# Tuning a minibinder against bis(5'-nucleosyl)-tetraphosphatase

Our target was bis(5'-nucleosyl)-tetraphosphatase (symmetrical) from Bacillota, or possibly one domain of it.

Target sequence: MGYISEEARPDIVKRYSPERYEHVKNVVELADHLARLHRADSEKVYAAALLHDIAKDMKTEDMAAILEAAGIFIDKQYHTGNILHGPCAAVIAKKEYNIEDEEILNAIYYHSFGRAGMGLTEKIVFIADAAEKGRTYKNVTKIRKLMYNKLDEAVELSLDGTVYHVLSKGEVLYPVTAAALEYFKEQRIKD

Starting binder sequence: MEDDFMDDKERLKYLKKAREKYIEKEKELKKQGDSEDIKLMLYNAKFGKRYFARKIEKLEKKM

This is the structural model for those sequences.
């Protein structure tokens, strides 16, 4: 693969538990299919999908320490694994696996919470993570129907599901996710 | 929660309670000054209020 060396790939795979790697394999498979369908760069999508969850099973404190050492500021009220694992995975991808491509790094970074103006690689990895074949939550069926020909609507639906979940529990919503949802709504209405 | 298993009347009641929670959060935060932390919490409360108001409106149109 163009961005993952033959030597790096087994090392990346070994960092995942078997259960986590099964999810990652499913994400890679769906992301590759979506990349071909939507005419994205398949090599960038593969690299981002393979690496996206490399930090997922870390303690939140260790994620925060990695981000601080990299000069990445995220306010302490957002220090949860769900928010931090994307940014942390991007730092690991850059420092340990020599990923310098910004499209790949952004697709890893923002996969955990989205952003306004996500590029095509970012949207594909975001949706592949949300809708890979192992996912069984209720609205995944709607996302799967949209992702093949209405990718932005699939992203909006996935973001709305996250926002609904967080706000229904009375938890603090990450402003980047809020802005992402508003962006995709605005784009859809303008269409 | 999606609450797809609730009937529409139960879901509307749930959404109204969620919106009220954010109305009350906004009121309390407005009493606490203008620190950057308070501004951020106010943004979240106002967003939650508008978000659930939209969900209520959509459901009421369906009903």
């Amino acid at each position: 693969m163009g961005y993952i060396s033959e030597e790096a790939r087994p090392d990346i795979v070994k960092r995942y538990s078997p259960e986590r790697y099964e999810h990652v394999k499913n994400v890679v498979e769906l992301a590759d299919h979506l990349a071909r369908l939507h005419r994205a760069d398949s090599e960038k999508v593969y690299a981002a999908a393979l690496l996206h969850d490399i930090a997922k099973d870390m303690k939140t404190e260790d994620m925060a320490a990695i981000l601080e050492a990299a000069g990445i500021f995220i306010d302490k009220q957002y220090h949860t694994g769900n928010i931090l694992h994307g940014p942390c995975a991007a730092v690991i991808a850059k420092k340990e696996y020599n990923i310098e491509d910004e499209e790949i790094l952004n697709a890893i970074y923002y996969h955990s919470f989205g952003r306004a103006g996500m590029g095509l690689t970012e949207k594909i990895v975001f949706i592949a993570d949300a809708a890979e074949k192992g996912r069984t939550y209720k609205n995944v069926t709607k996302i799967r129907k949209l992702m093949y020909n209405k990718l932005d609507e699939a992203v909006e639906l996935s973001l709305d599901g996250t926002v609904y979940h967080v706000l229904s529990k009375g938890e603090v919503l990450y402003p980047v996710t809020a802005a992402a949802l508003e962006y995709f709504k605005e784009q859809r209405i303008k269409d | 929660m999606e609450d797809d298993f609730m009937d529409d009347k139960e879901r509307l009641k749930y959404l109204k309670k969620a919106r009220e929670k954010y109305i009350e959060k906004e009121k309390e935060l407005k009493k606490q000054g203008d620190s950057e932390d308070i501004k951020l919490m106010l943004y979240n409360a106002k967003f939650g209020k508008r978000y659930f108001a939209r969900k209520i409106e959509k459901l009421e149109k369906k009903m």

Every structure and every change in binding described here was predicted by a model, and none was measured.

## 1. Candidate S35G

We began in a binder loop with S35G, which left the design about as likely to bind, by the model. Neither serine nor glycine kept a lasting contact with the target. Elsewhere, binder D3 lost its hydrogen bond to target Y164 at no apparent cost. The starting design remained the incumbent, our best so far.

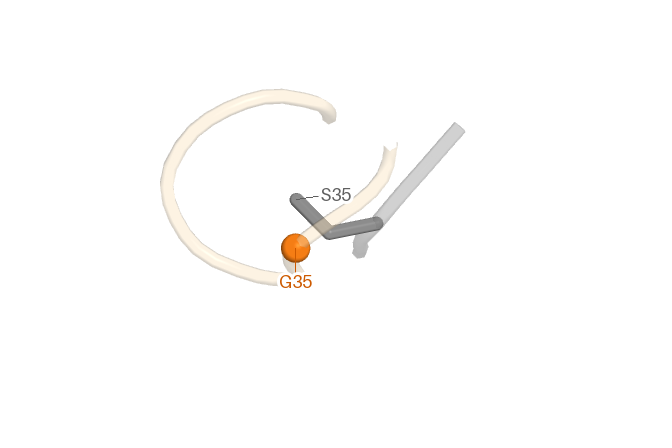
S35G is shown with the old side chain in gray and the new residue in orange; target residues, blue in the close-ups, were too distant to draw here. Only one of the repeated predictions is pictured each time, with dashes for its possible hydrogen bonds; only those that persist from model to model count as bonds in the text.

## 2. Candidate M1G, K31A

M1G at the binder's N-terminus and K31A in helix 1 together made no real difference to the modelled chance of binding. M1 had only grazed target Y164, and glycine gave up even that. Position 31 had no stable contact in either form, so there was presumably little to lose. We kept the incumbent.

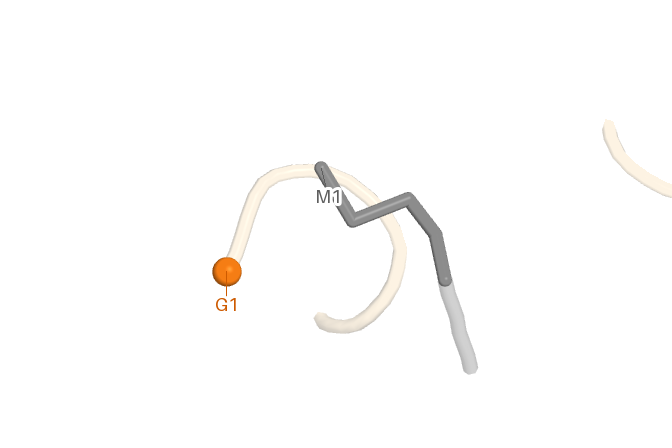
M1G is shown with the old binder overlaid on the new pose and no target residue near enough to draw.

## 3. Candidate Y14F, L40S

With Y14F in helix 1 and L40S in helix 2, the model found the design more likely to bind. Binder Y14 had brushed target Y164 and S168, whereas phenylalanine, lacking the hydroxyl, settled against S168. At position 40, leucine's packing against target Q77 and Y78 gave way to hydrogen bonds from serine, a reasonable partner for their amide and phenol groups. Either replacement could have supplied the gain, and both entered the new incumbent.

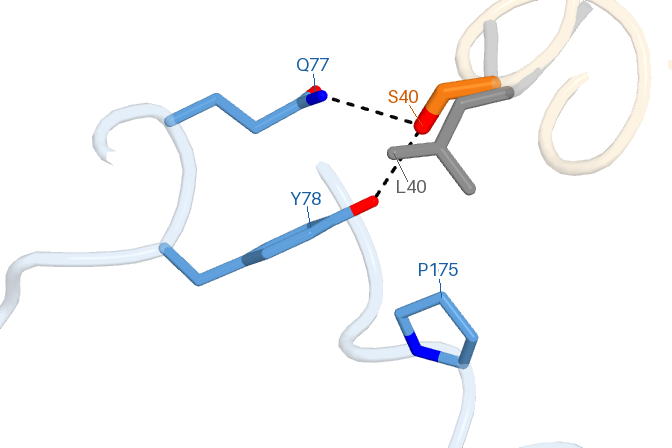
L40S appears beside target Q77, Y78 and P175.

## 4. Candidate Y22N, Y51W

Next came Y22N in helix 1 and Y51W in helix 2, and binding became far less likely, by the model. No reliable complex emerged, so we could only look at what had been removed. Binder Y22 had rested on target L167 and hydrogen-bonded to its backbone. Binder Y51 had hydrogen-bonded to both the side chain and backbone of target D160, while lying against D160, V163, Y164, L167 and L181. Asparagine may have been too short and tryptophan too bulky, but their effects could not be separated. The incumbent stood.

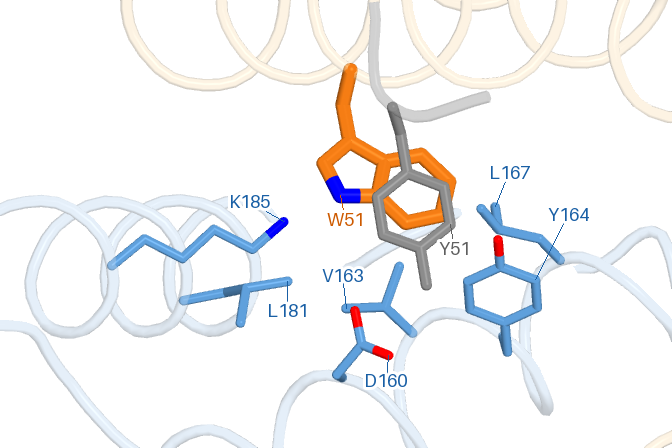
Y51W is drawn among target D160, V163, Y164, L167, L181 and K185.

## 5. Candidate Y22L

Y22L alone made the design less likely to bind in the prediction. Leucine had no hydroxyl to offer the backbone of target L167, and it lost the packing there too. Elsewhere, binder F14 gained contact with target Y164, while binder D4 lost its salt bridge to target K138. This suggested that position 22 needed tyrosine's reach or polar tip, and the incumbent kept it.

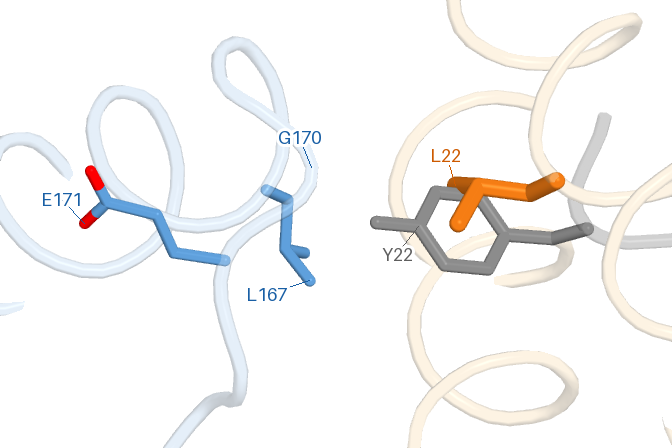
Y22L is shown near target L167, G170 and E171.

## 6. Candidate D4E

D4E, in the N-terminal loop, left the predicted likelihood of binding essentially unchanged. Aspartate had lain against target K138 and formed a salt bridge with it. The longer glutamate kept the packing but traded the bridge for a hydrogen bond through its own backbone, and binder L15 picked up contact with target Y164. These shifts apparently amounted to little, and the replacement was not retained.

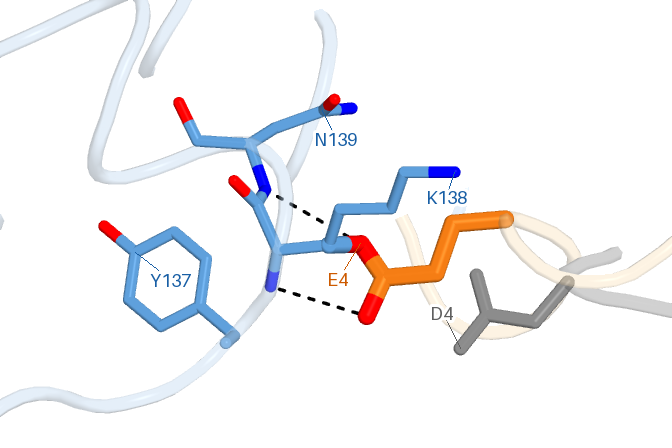
D4E appears with target Y137, K138 and N139.

## 7. Candidate K25H, S40T

By the model, a candidate carrying K25H in helix 1 and S40T in helix 2 was less likely to bind. The long binder lysine had hydrogen-bonded to the backbone of target G170, which histidine apparently could not reach. Threonine kept a hydroxyl, yet only skimmed target Q77 and Y78, perhaps because its extra methyl group disturbed the geometry. Both positions lost hydrogen bonds, so either could have been responsible. The incumbent stayed.

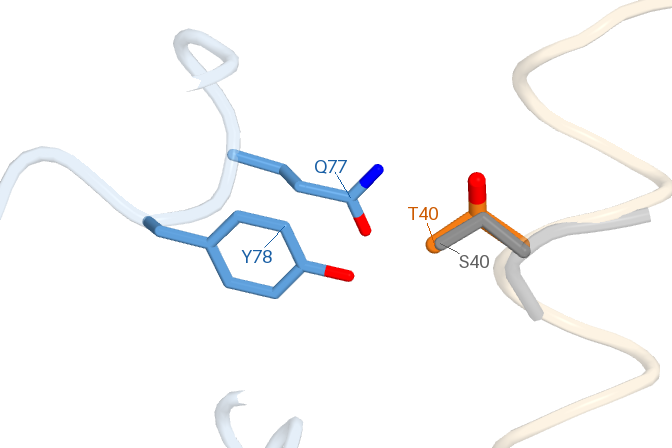
S40T is drawn next to target Q77 and Y78.

## 8. Candidate K25W, Y51V

Pairing K25W with Y51V made binding far less likely, according to the model, which could not place the binder with confidence. Valine had neither the ring that binder Y51 laid against target V163, Y164 and L167 nor the hydroxyl it offered target D160. Tryptophan, meanwhile, replaced the lysine that had reached target G170. Losing the tyrosine seemed the larger injury, though that was only an inference. Neither replacement went forward.

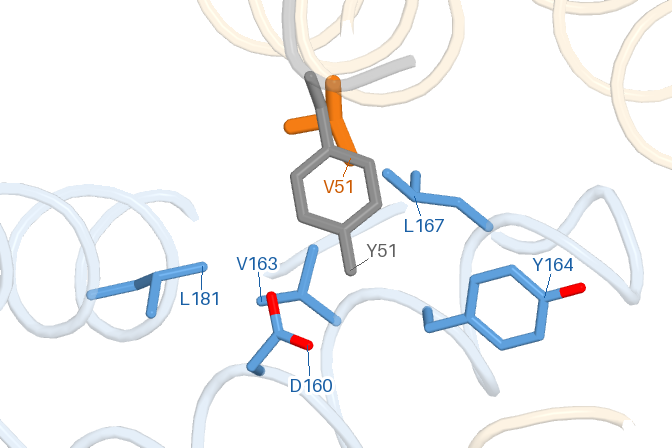
Y51V is shown with target D160, V163, Y164, L167 and L181.

## 9. Candidate D3Q, Y51H

D3Q in the N-terminal loop came with Y51H, and the modelled chance of binding fell steeply. There was no trustworthy pose to inspect. In the incumbent, binder D3 had touched and hydrogen-bonded to target Y164. At position 51, histidine offered a smaller, more polar ring, probably unable both to cover the hydrophobic patch and to reach target D160. Three large drops now shared the loss of Y51, though each involved a second replacement. The incumbent held.

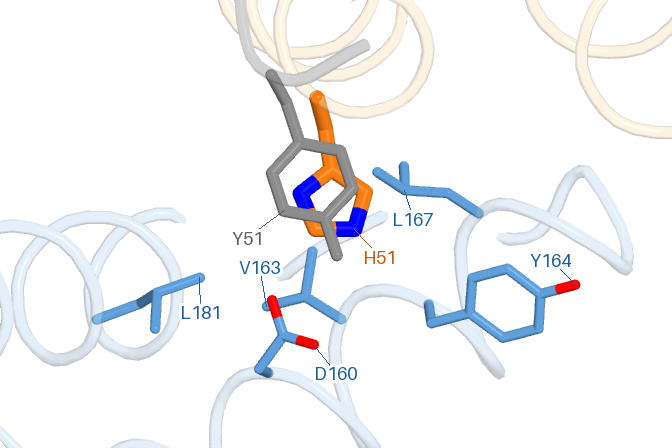
Y51H appears among target D160, V163, Y164, L167 and L181.

## 10. Candidate D4Q

With D4Q, the design was about as likely to bind as the incumbent, by the model. Neutral glutamine still leaned on target K138 but could form no salt bridge. Together with D4E, this suggested that the bridge contributed little, as is common for charge pairs on flexible loops. We stayed with D4.

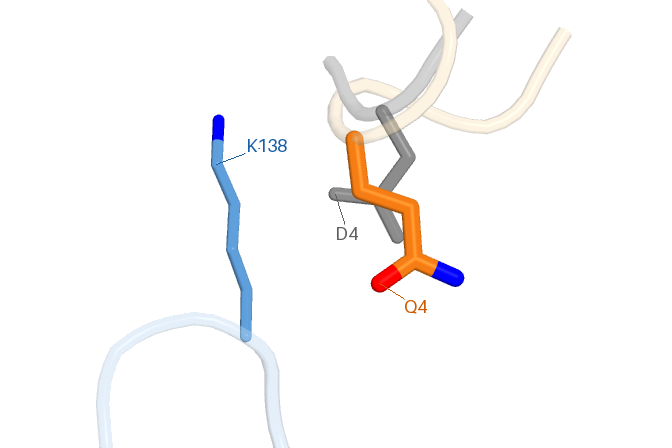
D4Q is drawn beside target K138.

## 11. Candidate A18M

A18M, in helix 1, made binding more likely in the model's estimate. Alanine had made no consistent contact, whereas the longer, flexible methionine lay against target S168, which binder F14 also touched. Because it came alone, this replacement could take the credit, plausibly for covering surface that alanine could not reach. The candidate became the incumbent.

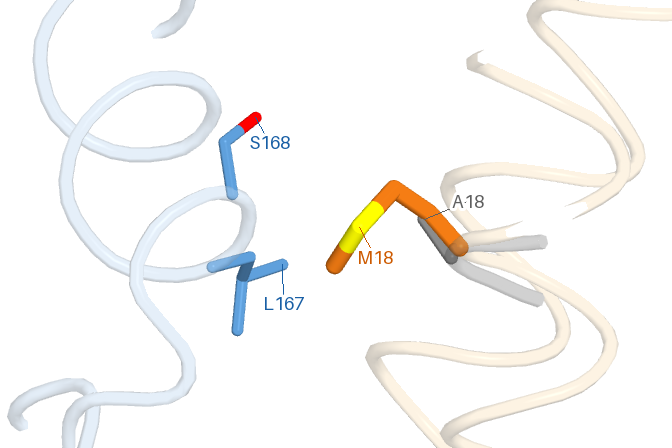
A18M is shown alongside target L167 and S168.

## 12. Candidate K13E, K21F, S40L, F47Y

K13E and K21F in helix 1 arrived with S40L and F47Y in helix 2, and the model judged the result more likely to bind. Position 13 had no lasting contact before or after. Unlike the lysine it replaced, F21 rested on target G170, where the absence of a side chain can let a ring approach the backbone. The restored L40 exchanged serine's hydrogen bonds for packing against target D75, Q77 and Y78.

Binder Y47 kept phenylalanine's contacts with target L167, L173, A178 and E182, and added a hydrogen bond to E182, a natural partner for a hydroxyl. Binder Y51, meanwhile, stopped packing against target D160 and L181. No single replacement could be credited, and all four passed into the new incumbent.

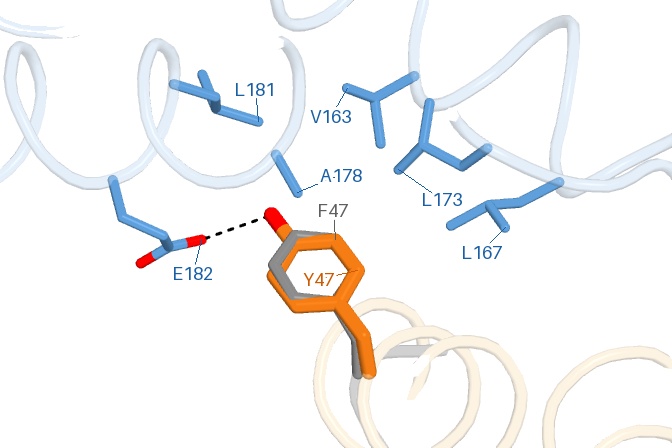
F47Y appears with target V163, L167, L173, A178, L181 and E182.

## 13. Candidate M1W, D4E, D37F, K55G

The loop replacements M1W and D4E, combined with D37F and K55G in helix 2, left the design less likely to bind, by the model. Binder M1 had touched target Y137; tryptophan instead spread over target N139, L157, D160, G161 and Y164, hydrogen-bonding to D160. Binder E4 preserved the contact with target K138. D37F removed a negative charge near target D75 and set a ring against target Q77, while binder M41 gained contact with target V172.

Against all that, K55G removed a salt bridge to target D160 and put glycine, a poor helix former, into a helix. That may have outweighed the added contacts, though it was not tested alone. The incumbent remained.

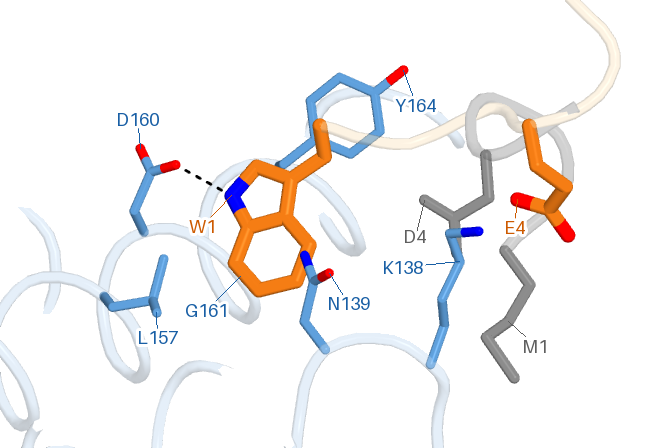
M1W and D4E are shown with target K138, N139, L157, D160, G161 and Y164, the old binder overlaid on the new pose.

## 14. Candidate M1N, G48F, F52Y, R54Y

When M1N joined G48F, F52Y and R54Y in helix 2, binding was predicted to be far less likely. The model found no dependable arrangement of the two chains. Binder G48 had sat just within reach of target L167, so a phenylalanine there may have collided with it. Binder F52 had lain against target Y164 and L167, where an added hydroxyl might have been awkward to bury. Binder R54 had formed a salt bridge with target E182, albeit near the positive target K185, and binder M1 had rested on target Y137. The cause stayed unresolved, and we kept the incumbent.

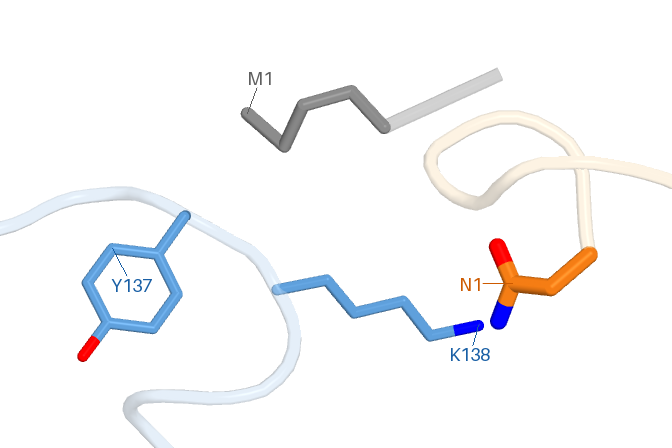
M1N is shown near target Y137 and K138, with the candidate overlaid on the earlier design's pose.

## 15. Candidate L40F, Y47W, F52I, K55R

L40F, Y47W, F52I and K55R, all in helix 2, gave a candidate that was far less likely to bind, by the model. Binder F40 only grazed target D75, Q77 and Y78, where leucine had fitted closely. Binder W47 reached target V163 but lost contact with L167 and the hydrogen bond to E182. Binder I52 let go of target Y164 and L167, while binder R55 kept the salt bridge to target D160 and added contact with Y164.

Elsewhere, binder Y43 came away from target P175, and the binder's first three residues gained contacts with target G161, N139 and Y137. Those loop contacts apparently could not compensate for poorer packing along helix 2. None of these replacements was kept.

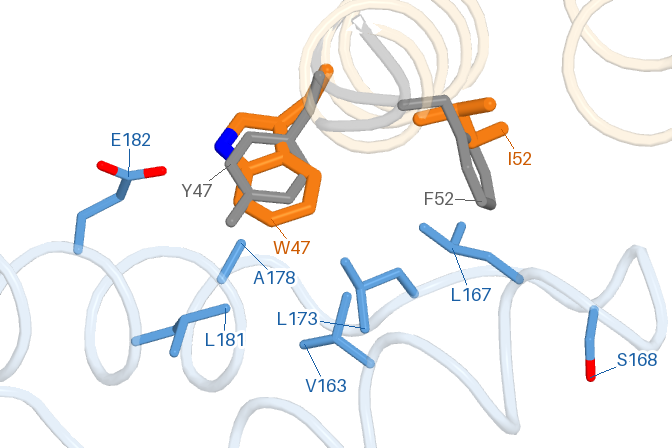
Y47W and F52I are drawn with target V163, L167, S168, L173, A178, L181 and E182.

## What the predictions favored

The best design was candidate 12, which the model found far more likely to bind than the start. It carried K13E, Y14F, A18M, K21F and F47Y, with position 40 back at leucine, and its interface was predicted with confidence.

Final binder sequence: MEDDFMDDKERLEFLKKMREFYIEKEKELKKQGDSEDIKLMLYNAKYGKRYFARKIEKLEKKM

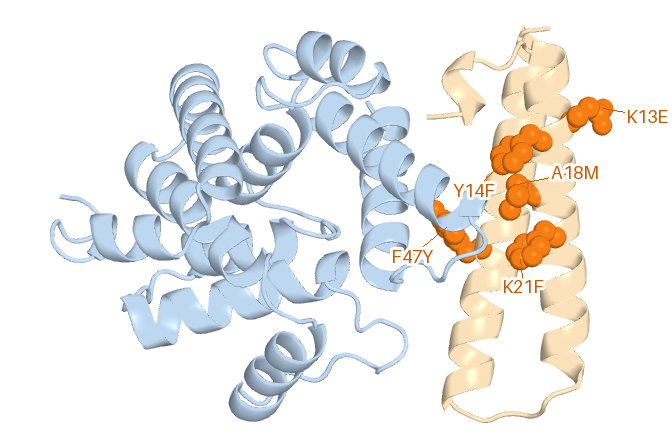
The whole final complex is shown with the target in pale blue, the binder in pale orange and side chains that differ from the start as orange spheres.

So what did this target want? The predictions favored aromatic side chains gathered around target L167, with hydroxyls where polar partners lay within reach. Binder Y22 bonded to the backbone of target L167, Y47 to target E182 and Y51 to target D160, with binder F52 completing the cluster. Of these, only Y22 was tested alone.

Along helix 1, the predictions favored sizeable hydrophobic residues over target S168 and G170, most clearly binder M18, and possibly F14 and F21. At the edges, binder R54 and K55 supplied positive charges for target E182 and D160. Both leucine and serine at binder position 40 appeared in improved designs, while position 4 tolerated losing its charge.

The changes to avoid, by the model, were shortening Y22 and, on the evidence of combined replacements, giving up Y51, crowding position 48, putting glycine at 55, or introducing tryptophan at 47 with isoleucine at 52. Extra contacts from the N-terminal loop did not rescue designs that had lost contacts along helix 2.